A histidine at the end of a helix, just where the chain turns into a proline-rich loop, marks this site on the divalent-cation tolerance protein CutA from Paracoccaceae. The binder is a 120-residue nanobody, numbered sequentially rather than by an antibody scheme.

Target sequence: MTDDSPIALKVACPDTDIARTIASAAVGAGLAACGNIIPGVESVFQWQGKVERESEVLLWLTTRTSCLDRLVPLIRKHHPYDLPAITWSITGAEPETADWIKQTTR

Starting nanobody: EVQLVESGGGLVQAGGSLRLSCAASGFTISNANAYWYRQAPGKEREWVAAILRDGSTDYADSVKGRFTISRDNSKNTVYLQMNSLKPEDTAVYYCNVYKATGPRRADSYWGQGTQVTVSS

Structure prediction before any mutation:
């Protein structure tokens, strides 16, 4: 069997407009099956020896492994941060969901 | 102080064309990604087109092939050429840029918008 597993990709965005733009670009290019936009996120992180706090919007993209090498660069070029946090997990999916992911991505 | 001023909106018949302009002052437009968004009455603001720092462009599916974003660095201006307009393109169109201010921080700047109305 191939390694083309379902992927849950997470990226933090400065606002809803960027999250929507990235989701629209990714879905429109066939690099994600969908995007969930989660507002009201408070991010706490360390940078250059200091704990920072920012209000952010979280974007979760549903995709598959074979799309990552095209999806990540697309996210980065639209993302206004100098160091956007882009992470992902390999996930399971029930069979009809897995089929849908394959059919809506290339 | 960063300011964006949109112009070029108006009333046009379906199938017609308009060219929108976004003149920037207080920063150099080519140093940032620039975006056009639109908002129709009762709807959420949606992305239309982008011109990125590297000069590459990207479009929402609903406008691909009909709209072209471009930039004239000598005039510090971004344009949106809109062809084959449809009534569903009726919206207020906004110019937007982001200026990175840290590793995980960016400030967003918006124009006041220009109305585009496409009659059937």
């Amino acid at each position: 069997m191939t390694d083309d597993s379902p992927i849950a990709l997470k990226v933090a965005c400065p606002d809803t407009d960027i999250a929507r733009t990235i989701a629209s670009a990714a879905v429109g290019a066939g690099l994600a099956a969908c995007g969930n936009i989660i507002p009201g996120v408070e991010s706490v992180f360390q940078w250059q020896g200091k704990v920072e706090r920012e209000s952010e919007v979280l974007l979760w993209l549903t995709t598959r492994t074979s799309c990552l090498d095209r999806l990540v660069p697309l996210i980065r070029k639209h993302h206004p941060y100098d160091l956007p946090a882009i992470t992902w997990s390999i996930t399971g999916a029930e069979p009809e969901t897995a089929d849908w992911i394959k059919q809506t991505t290339r | 102080e960063v300011q964006l001023v949109e112009s070029g909106g108006g009333l046009v018949q379906a199938g017609g064309s308009l060219r929108l302009s976004c003149a920037a002052s207080g920063f150099t437009i080519s140093n940032a990604n620039a975006y056009w968004y639109r908002q129709a009455p009762g709807k959420e603001r949606e992305w239309v087109a982008a011109i990125l720092r590297d000069g590459s462009t990207d479009y929402a599916d609903s406008v691909k092939g009909r709209f072209t974003i471009s930039r004239d660095n000598s005039k510090n201006t971004v344009y949106l050429q809109m062809n084959s307009l449809k009534p569903e393109d009726t919206a207020v169109y906004y110019c937007n840029v982001y200026k990175a201010t840290g590793p995980r921080r960016a400030d967003s700047y918006w124009g006041q918008g220009t109305q585009v109305t496409v009659s059937s």

That histidine is the target's His78. The site also takes in a helix running through Asp17, Ile18 and Thr21, and strands bearing Phe45, Trp47 and several glutamates. All structures here are computed, and the effect of each change is inferred from how a model rates the interface, not from measurement. Each step modifies the best design so far, the incumbent, and is compared with it.

## Step 1: A106D

A106D is predicted to be severely damaging. The binder's Ala106, in CDR3, rests against the target's Pro80 and Tyr81, and with aspartate there the model cannot place the nanobody reliably. A charged group probably fits poorly against these rings.

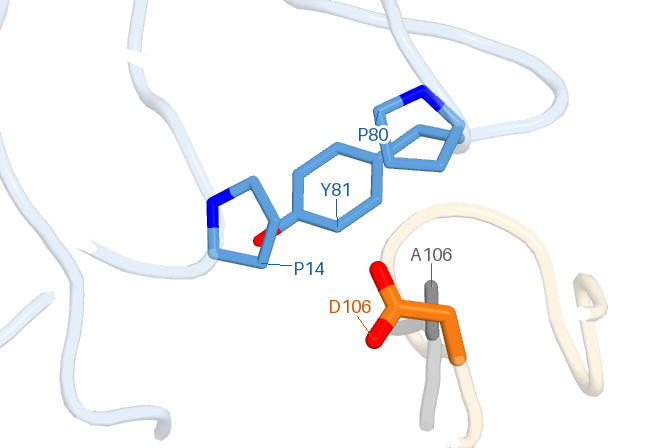
A106D beside the target's Pro80 and Tyr81, with the old side chain gray, the new one orange and target residues blue. Here and below, any dashes link polar atoms that lie close in one sampled model; the text goes by what most predictions agree on, which may be fewer bonds.

## Step 2: S108E

With S108E the design ranks lower. Ser108 of CDR3 only grazes the target's Asp15, whereas glutamate brings negative charge close to both Asp15 and Asp17, making repulsion a likely cause. The binder's Trp47 also loses contact with the target's Ala25.

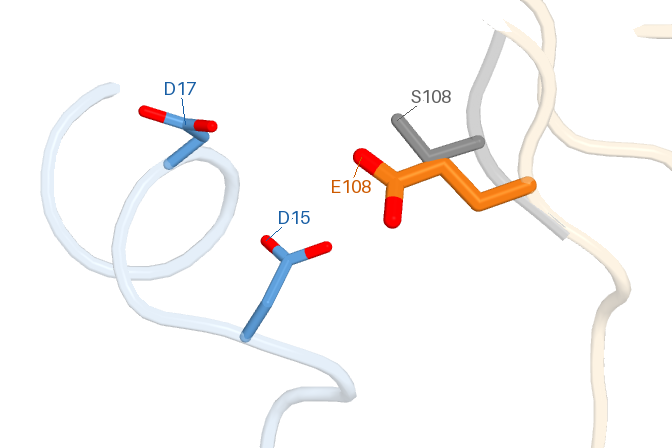
S108E near the target's Asp15 and Asp17.

## Step 3: N33S/R104L

The pair N33S/R104L is predicted to be damaging. In CDR1, Asn33 hydrogen-bonds to the backbone of the target's Lys77, while serine lies against Pro80 instead. In CDR3, Arg104 rests on the target's Phe45 and Tyr81 and forms a salt bridge with Glu56. Leucine touches Phe45 and Leu83 but cannot pair with the acid. Either lost polar contact could be responsible.

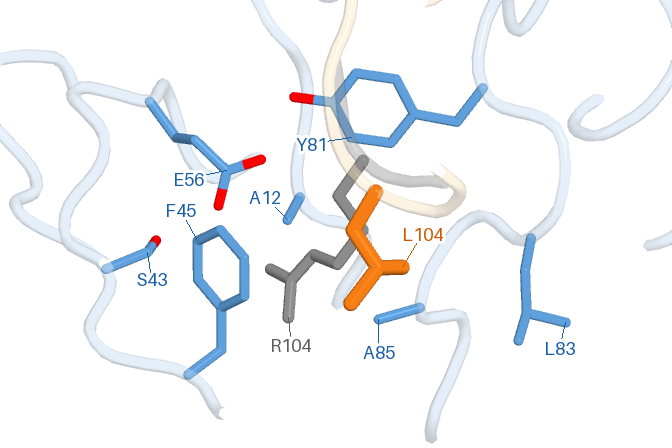
R104L among the target's Phe45, Glu56, Tyr81 and Leu83.

## Step 4: R104Y/S108V

R104Y/S108V ranks lower. Tyrosine at binder position 104 lies against the target's Phe45, Trp47 and Leu83, and Val108, like the serine before it, scarcely reaches Asp15. As in step 3, the bridge to the target's Glu56 is gone. This suggests that nonpolar contact does not replace it, although neither step isolates position 104.

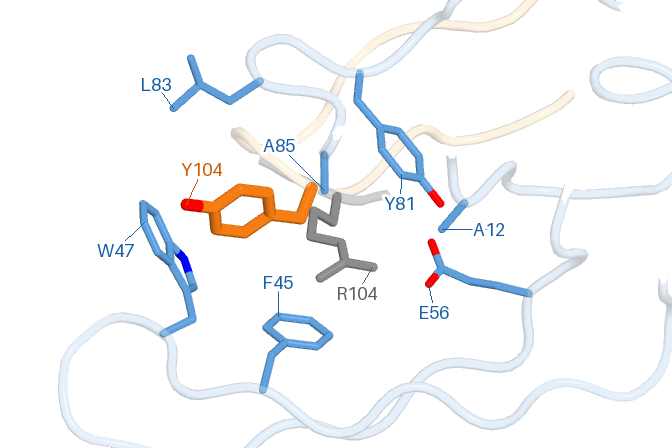
R104Y with the target's Phe45, Trp47, Glu56 and Leu83.

## Step 5: R105I

The prediction for R105I is that it is damaging. Arg105 of CDR3 only brushes the target's Glu54 and Tyr81 in this model. Isoleucine sits more closely against Glu54, but a hydrocarbon side chain offers a carboxylate neither a countercharge nor a hydrogen bond, which may explain the decline.

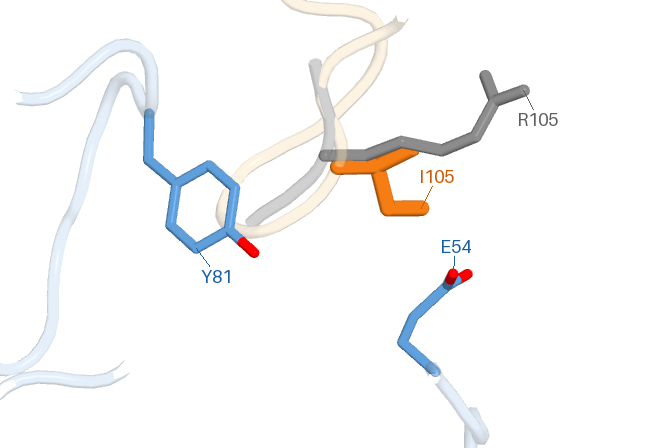
R105I next to the target's Glu54 and Tyr81.

## Step 6: R105N

R105N is predicted to be tolerated, ranking about level with the incumbent, which stays. Where the binder's arginine makes only glancing contact, asparagine lies against the target's Glu54 and hydrogen-bonds to it. Set beside isoleucine, this suggests that polarity suits the position even without a charge.

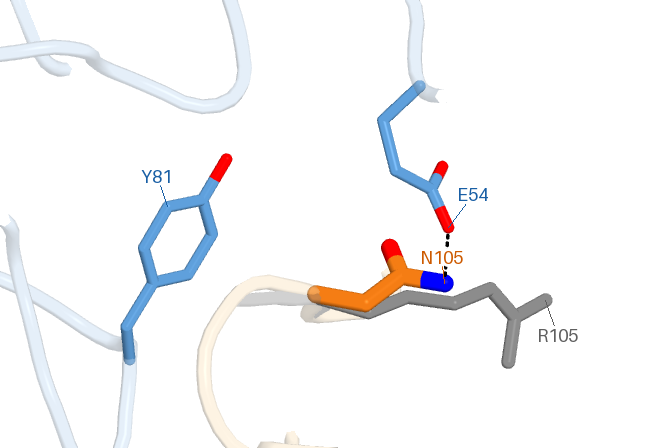
R105N with the target's Glu54 and Tyr81.

## Step 7: N33F/R105V

Combining N33F/R105V gives a design that ranks lower. The binder's Phe33 gives up the hydrogen bond to the target's Lys77 backbone and leans on His79 and Pro80. Val105 sets a nonpolar group against the target's Glu54, as isoleucine does, so the decline need not come from the phenylalanine.

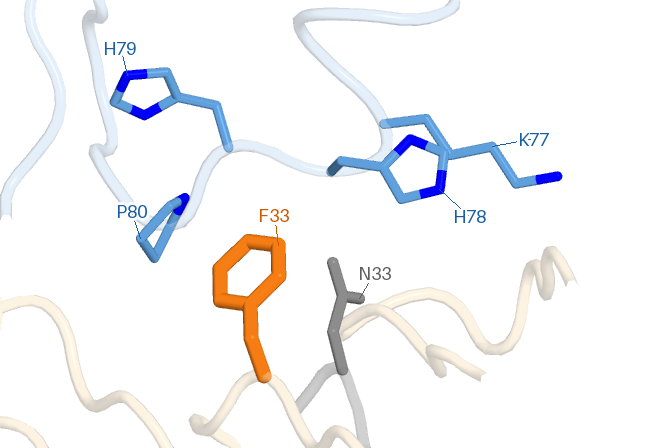
N33F beside the target's Lys77, His79 and Pro80.

## Step 8: L52N

L52N is predicted to be advantageous and becomes the incumbent. Leu52 of CDR2 simply rests on the target's Lys77. Asparagine keeps that contact and adds a hydrogen bond to the lysine's backbone. Nearby, the binder's Asn33 gains a bond to the target's His79 backbone and its Ser56 meets Lys77, although its Tyr37 no longer lies against Asp17. Helix ends often expose unpaired backbone groups, and satisfying them plausibly accounts for the gain.

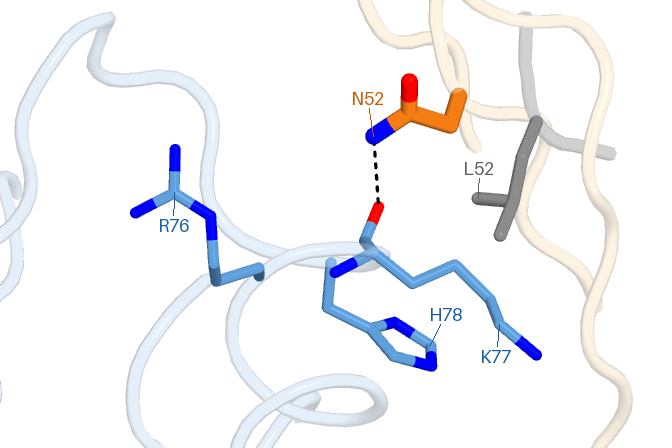
L52N alongside the target's Arg76, Lys77 and His78.

## Step 9: Y35F/Y98N

Y35F/Y98N ranks far lower. The binder's Tyr35, in CDR1, contacts the target's Ile18 and Thr21 and hydrogen-bonds to the His78 backbone, and phenylalanine retains only Ile18. Tyr98, in CDR3, covers the target's Pro14, Asp15, Ile18 and Pro80 and hydrogen-bonds to Asp15, and asparagine retains only Pro80. Adjacent parts of the interface thin out together, so the loss cannot be assigned to one change.

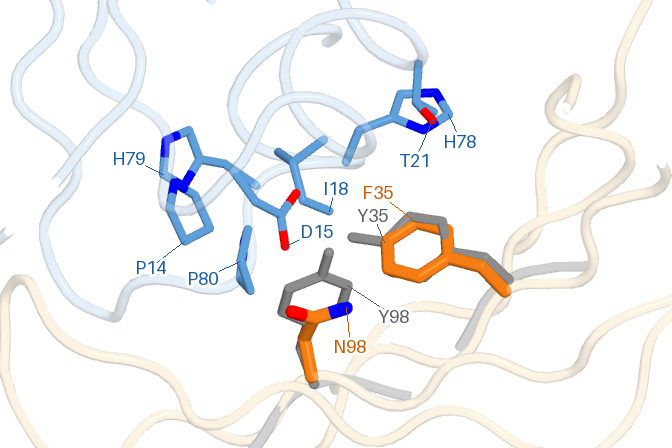
Y35F/Y98N facing the target's Asp15, Ile18, Thr21, His78 and Pro80.

## Step 10: A50P/Y98F

A50P/Y98F is predicted to be tolerated, with no clear gain, and is not carried forward. Proline in CDR2 presses on the target's His78, which Ala50 hardly reaches. The binder's Phe98 still covers the target's Pro14, Ile18 and Pro80 but loses Asp15, and several neighbouring contacts shift. The hydroxyl at 98 appears dispensable while the ring remains, unless the proline is compensating.

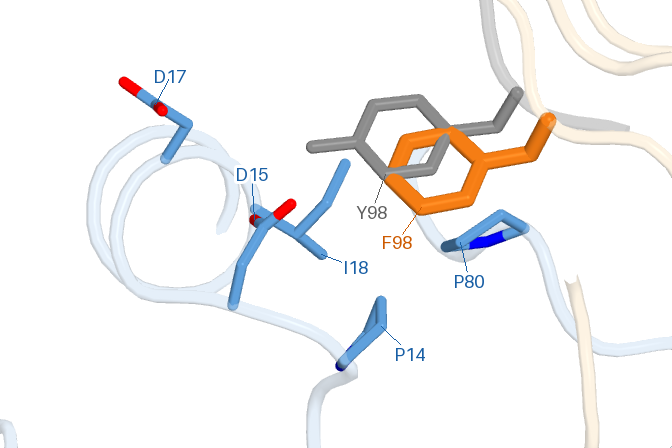
Y98F against the target's Pro14, Asp15, Ile18 and Pro80.

## Step 11: Y98G

Y98G is predicted to be highly damaging. Glycine removes the whole side chain that spans the target's Pro14, Asp15, Ile18 and Pro80, and no dependable binding arrangement emerges. Binder position 98 seems to need enough bulk to cover this patch, though glycine may also loosen CDR3.

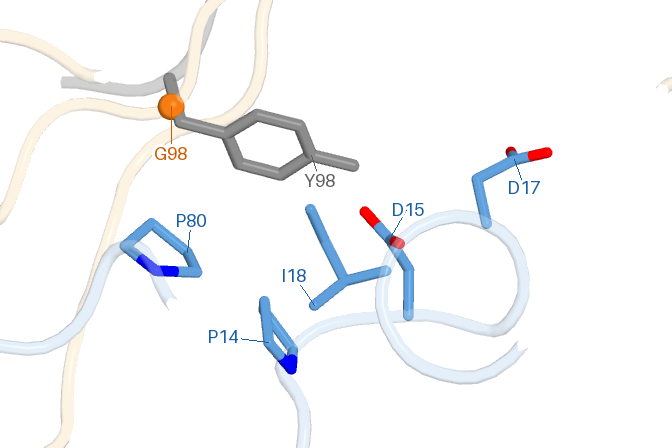
Y98G at the patch formed by the target's Pro14, Asp15, Ile18 and Pro80.

## Step 12: D58T/P103M

The D58T/P103M design ranks lower. In CDR2, threonine preserves both the contact and the hydrogen bond that Asp58 makes with the target's His78, though the binder's Thr57 loses a backbone bond to Lys77. In CDR3, Pro103 rests on the target's Trp47, and its backbone bonds to those of Asp82 and Leu83. Methionine keeps Trp47 and Leu83 but loses Asp82. Proline may hold the loop in shape for this pairing, although the loss of charge at 58 could also matter.

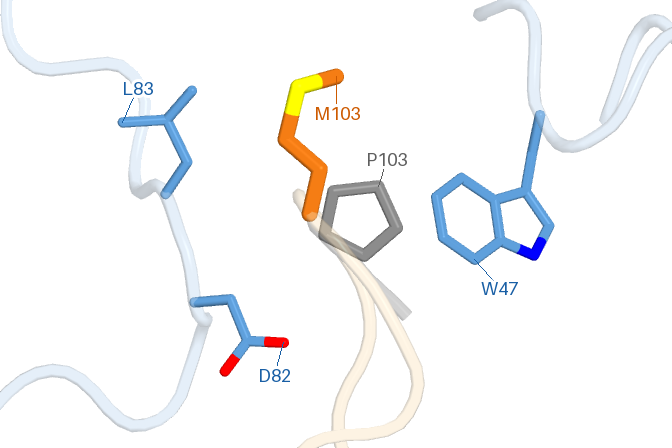
P103M with the target's Trp47, Asp82 and Leu83.

## Step 13: R105L

R105L ranks much lower. In the present incumbent, the binder's Arg105 forms salt bridges with the target's Glu52 and Glu54. Leucine gives these up to lie against Phe45 and Glu54, and the binder's Arg104 loses its own bridge to the target's Glu56. This wider loss of charge pairing may be why the penalty is so large.

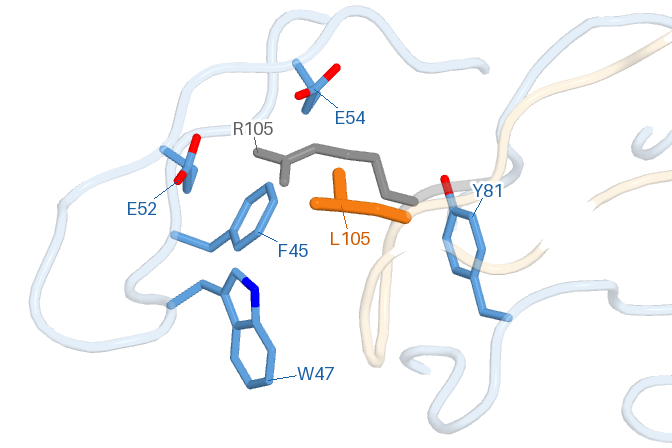
R105L among the target's Phe45, Glu52 and Glu54.

## Step 14: Y35N

Y35N is predicted to be damaging. The binder's Tyr35 reaches the target's Ile18, Thr21 and His78 backbone, while asparagine, probably too short, makes no persistent contact. The binder's Asn33 also loses its bond to the target's His79. New contacts elsewhere, including a salt bridge from the binder's Asp58 to the target's Lys77, do not make up the difference.

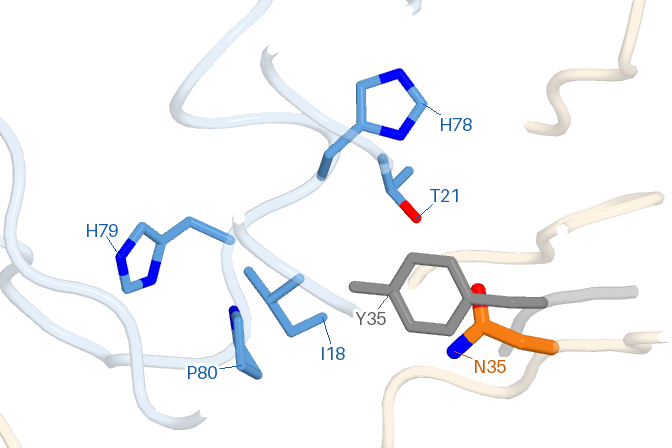
Y35N opposite the target's Ile18, Thr21 and His78.

## Step 15: R53K/S56F

R53K/S56F ranks higher, and both CDR2 changes pass into the incumbent. Lys53 has no lasting target contact, so the salt bridge from Arg53 to the target's Asp82 is lost. Phe56 covers the target's Lys77 and His78, where serine meets only the lysine, while the binder's Asn52 and Thr57 each give up a contact with Lys77. An aromatic ring suits the lysine's aliphatic stem and the histidine ring, making it the likelier source of the gain, but neither change is tested alone.

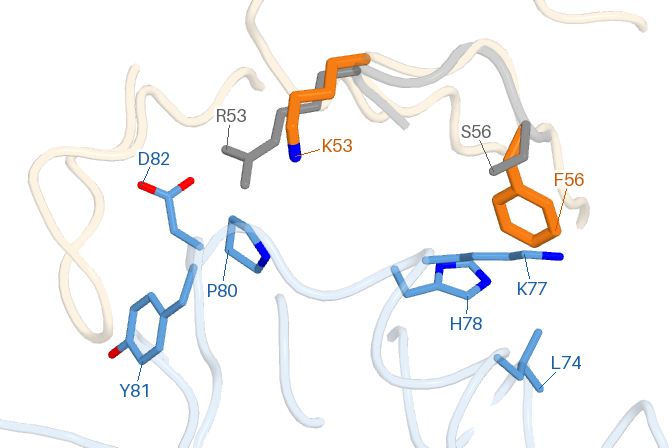
R53K/S56F near the target's Lys77, His78 and Asp82.

## Step 16: Y35F

On its own, Y35F is predicted to be damaging. The binder's ring still rests on the target's Ile18 and Thr21, but the hydrogen bond to the His78 backbone disappears, as does the packing of the binder's Tyr37 against the target's Asp17. Together with step 14, this implies that position 35 benefits from both the ring's reach and the hydroxyl at its tip.

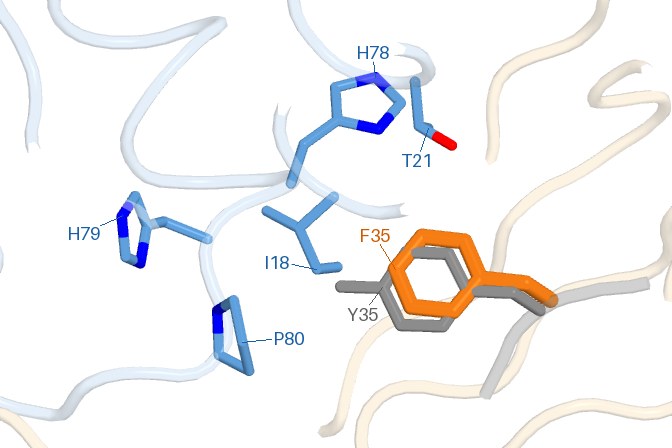
Y35F with the target's Ile18, Thr21 and His78.

## Step 17: R105K

R105K is predicted to be tolerated and ranks about the same, so arginine stays. In this background either binder residue lies against the target's Glu54 and forms a salt bridge with it. The position appears to need a polar partner for the acid more than it needs arginine specifically.

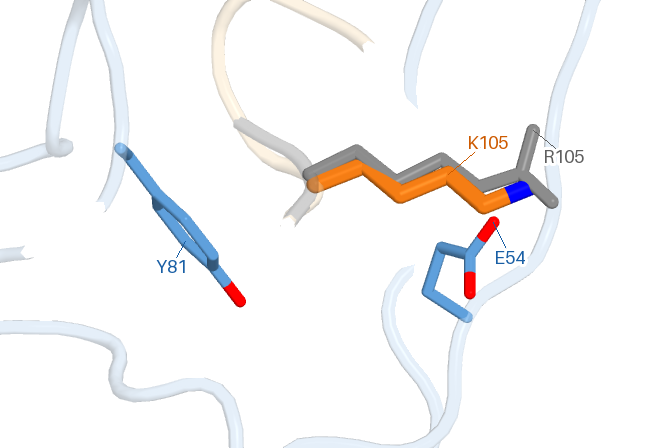
R105K beside the target's Glu54 and Tyr81.

## Step 18: Y98R

Y98R is predicted to be advantageous and is adopted. The binder's arginine loses tyrosine's contact with the target's Pro14 but still lies across Ile18 and Pro80, and it replaces the hydrogen bond to Asp15 with a salt bridge. Its long stem probably supplies the coverage that glycine and asparagine lack, while its charge complements the acid.

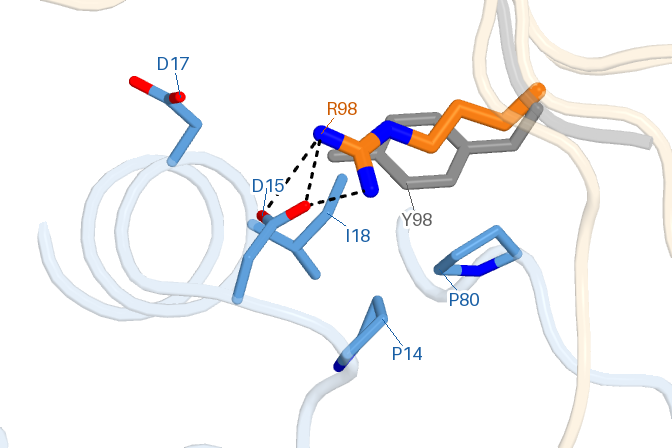
Y98R with the target's Asp15, Ile18 and Pro80.

## What the predictions favor

The best design overall carries L52N/R53K/S56F/Y98R. It ranks far higher than the starting nanobody, and its interface is predicted with confidence.

Final nanobody: EVQLVESGGGLVQAGGSLRLSCAASGFTISNANAYWYRQAPGKEREWVAAINKDGFTDYADSVKGRFTISRDNSKNTVYLQMNSLKPEDTAVYYCNVRKATGPRRADSYWGQGTQVTVSS

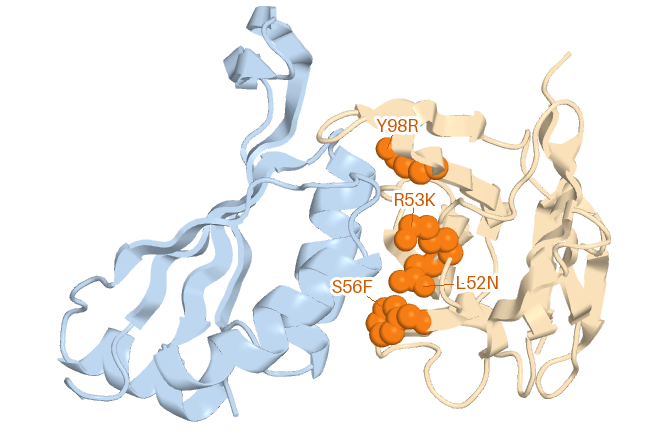
The final complex, with the target pale blue, the binder pale orange and side chains that differ from the start as orange spheres.

Around the target's Lys77, His78 and His79, the predictions favor hydrogen bonds to the backbone, supplied by the binder's Tyr35, Asn52 and Asn33. The binder's Asp58 bonds to His78 itself, and aromatic cover from Phe56 probably helps. At binder position 98 they favor a large side chain across the target's Ile18 and Pro80, with a positive tip for Asp15 faring best.

Further along CDR3, the favored design keeps Pro103 for backbone pairing with the target's Asp82 and Leu83, and Arg104 for its Phe45, Tyr81 and Glu56, although both positions are tested only in paired changes. Binder position 105 suits a basic or polar residue facing the target's Glu54, and a small alanine serves at 106. The framework residues Tyr37, Glu44, Arg45, Trp47 and Trp110 engage the target helix from Asp17 to Ala25 but are never varied.

The predictions argue against acidic residues at binder positions 106 and 108, aliphatic residues at 105, a short side chain at 98, and loss of the ring or hydroxyl at 35.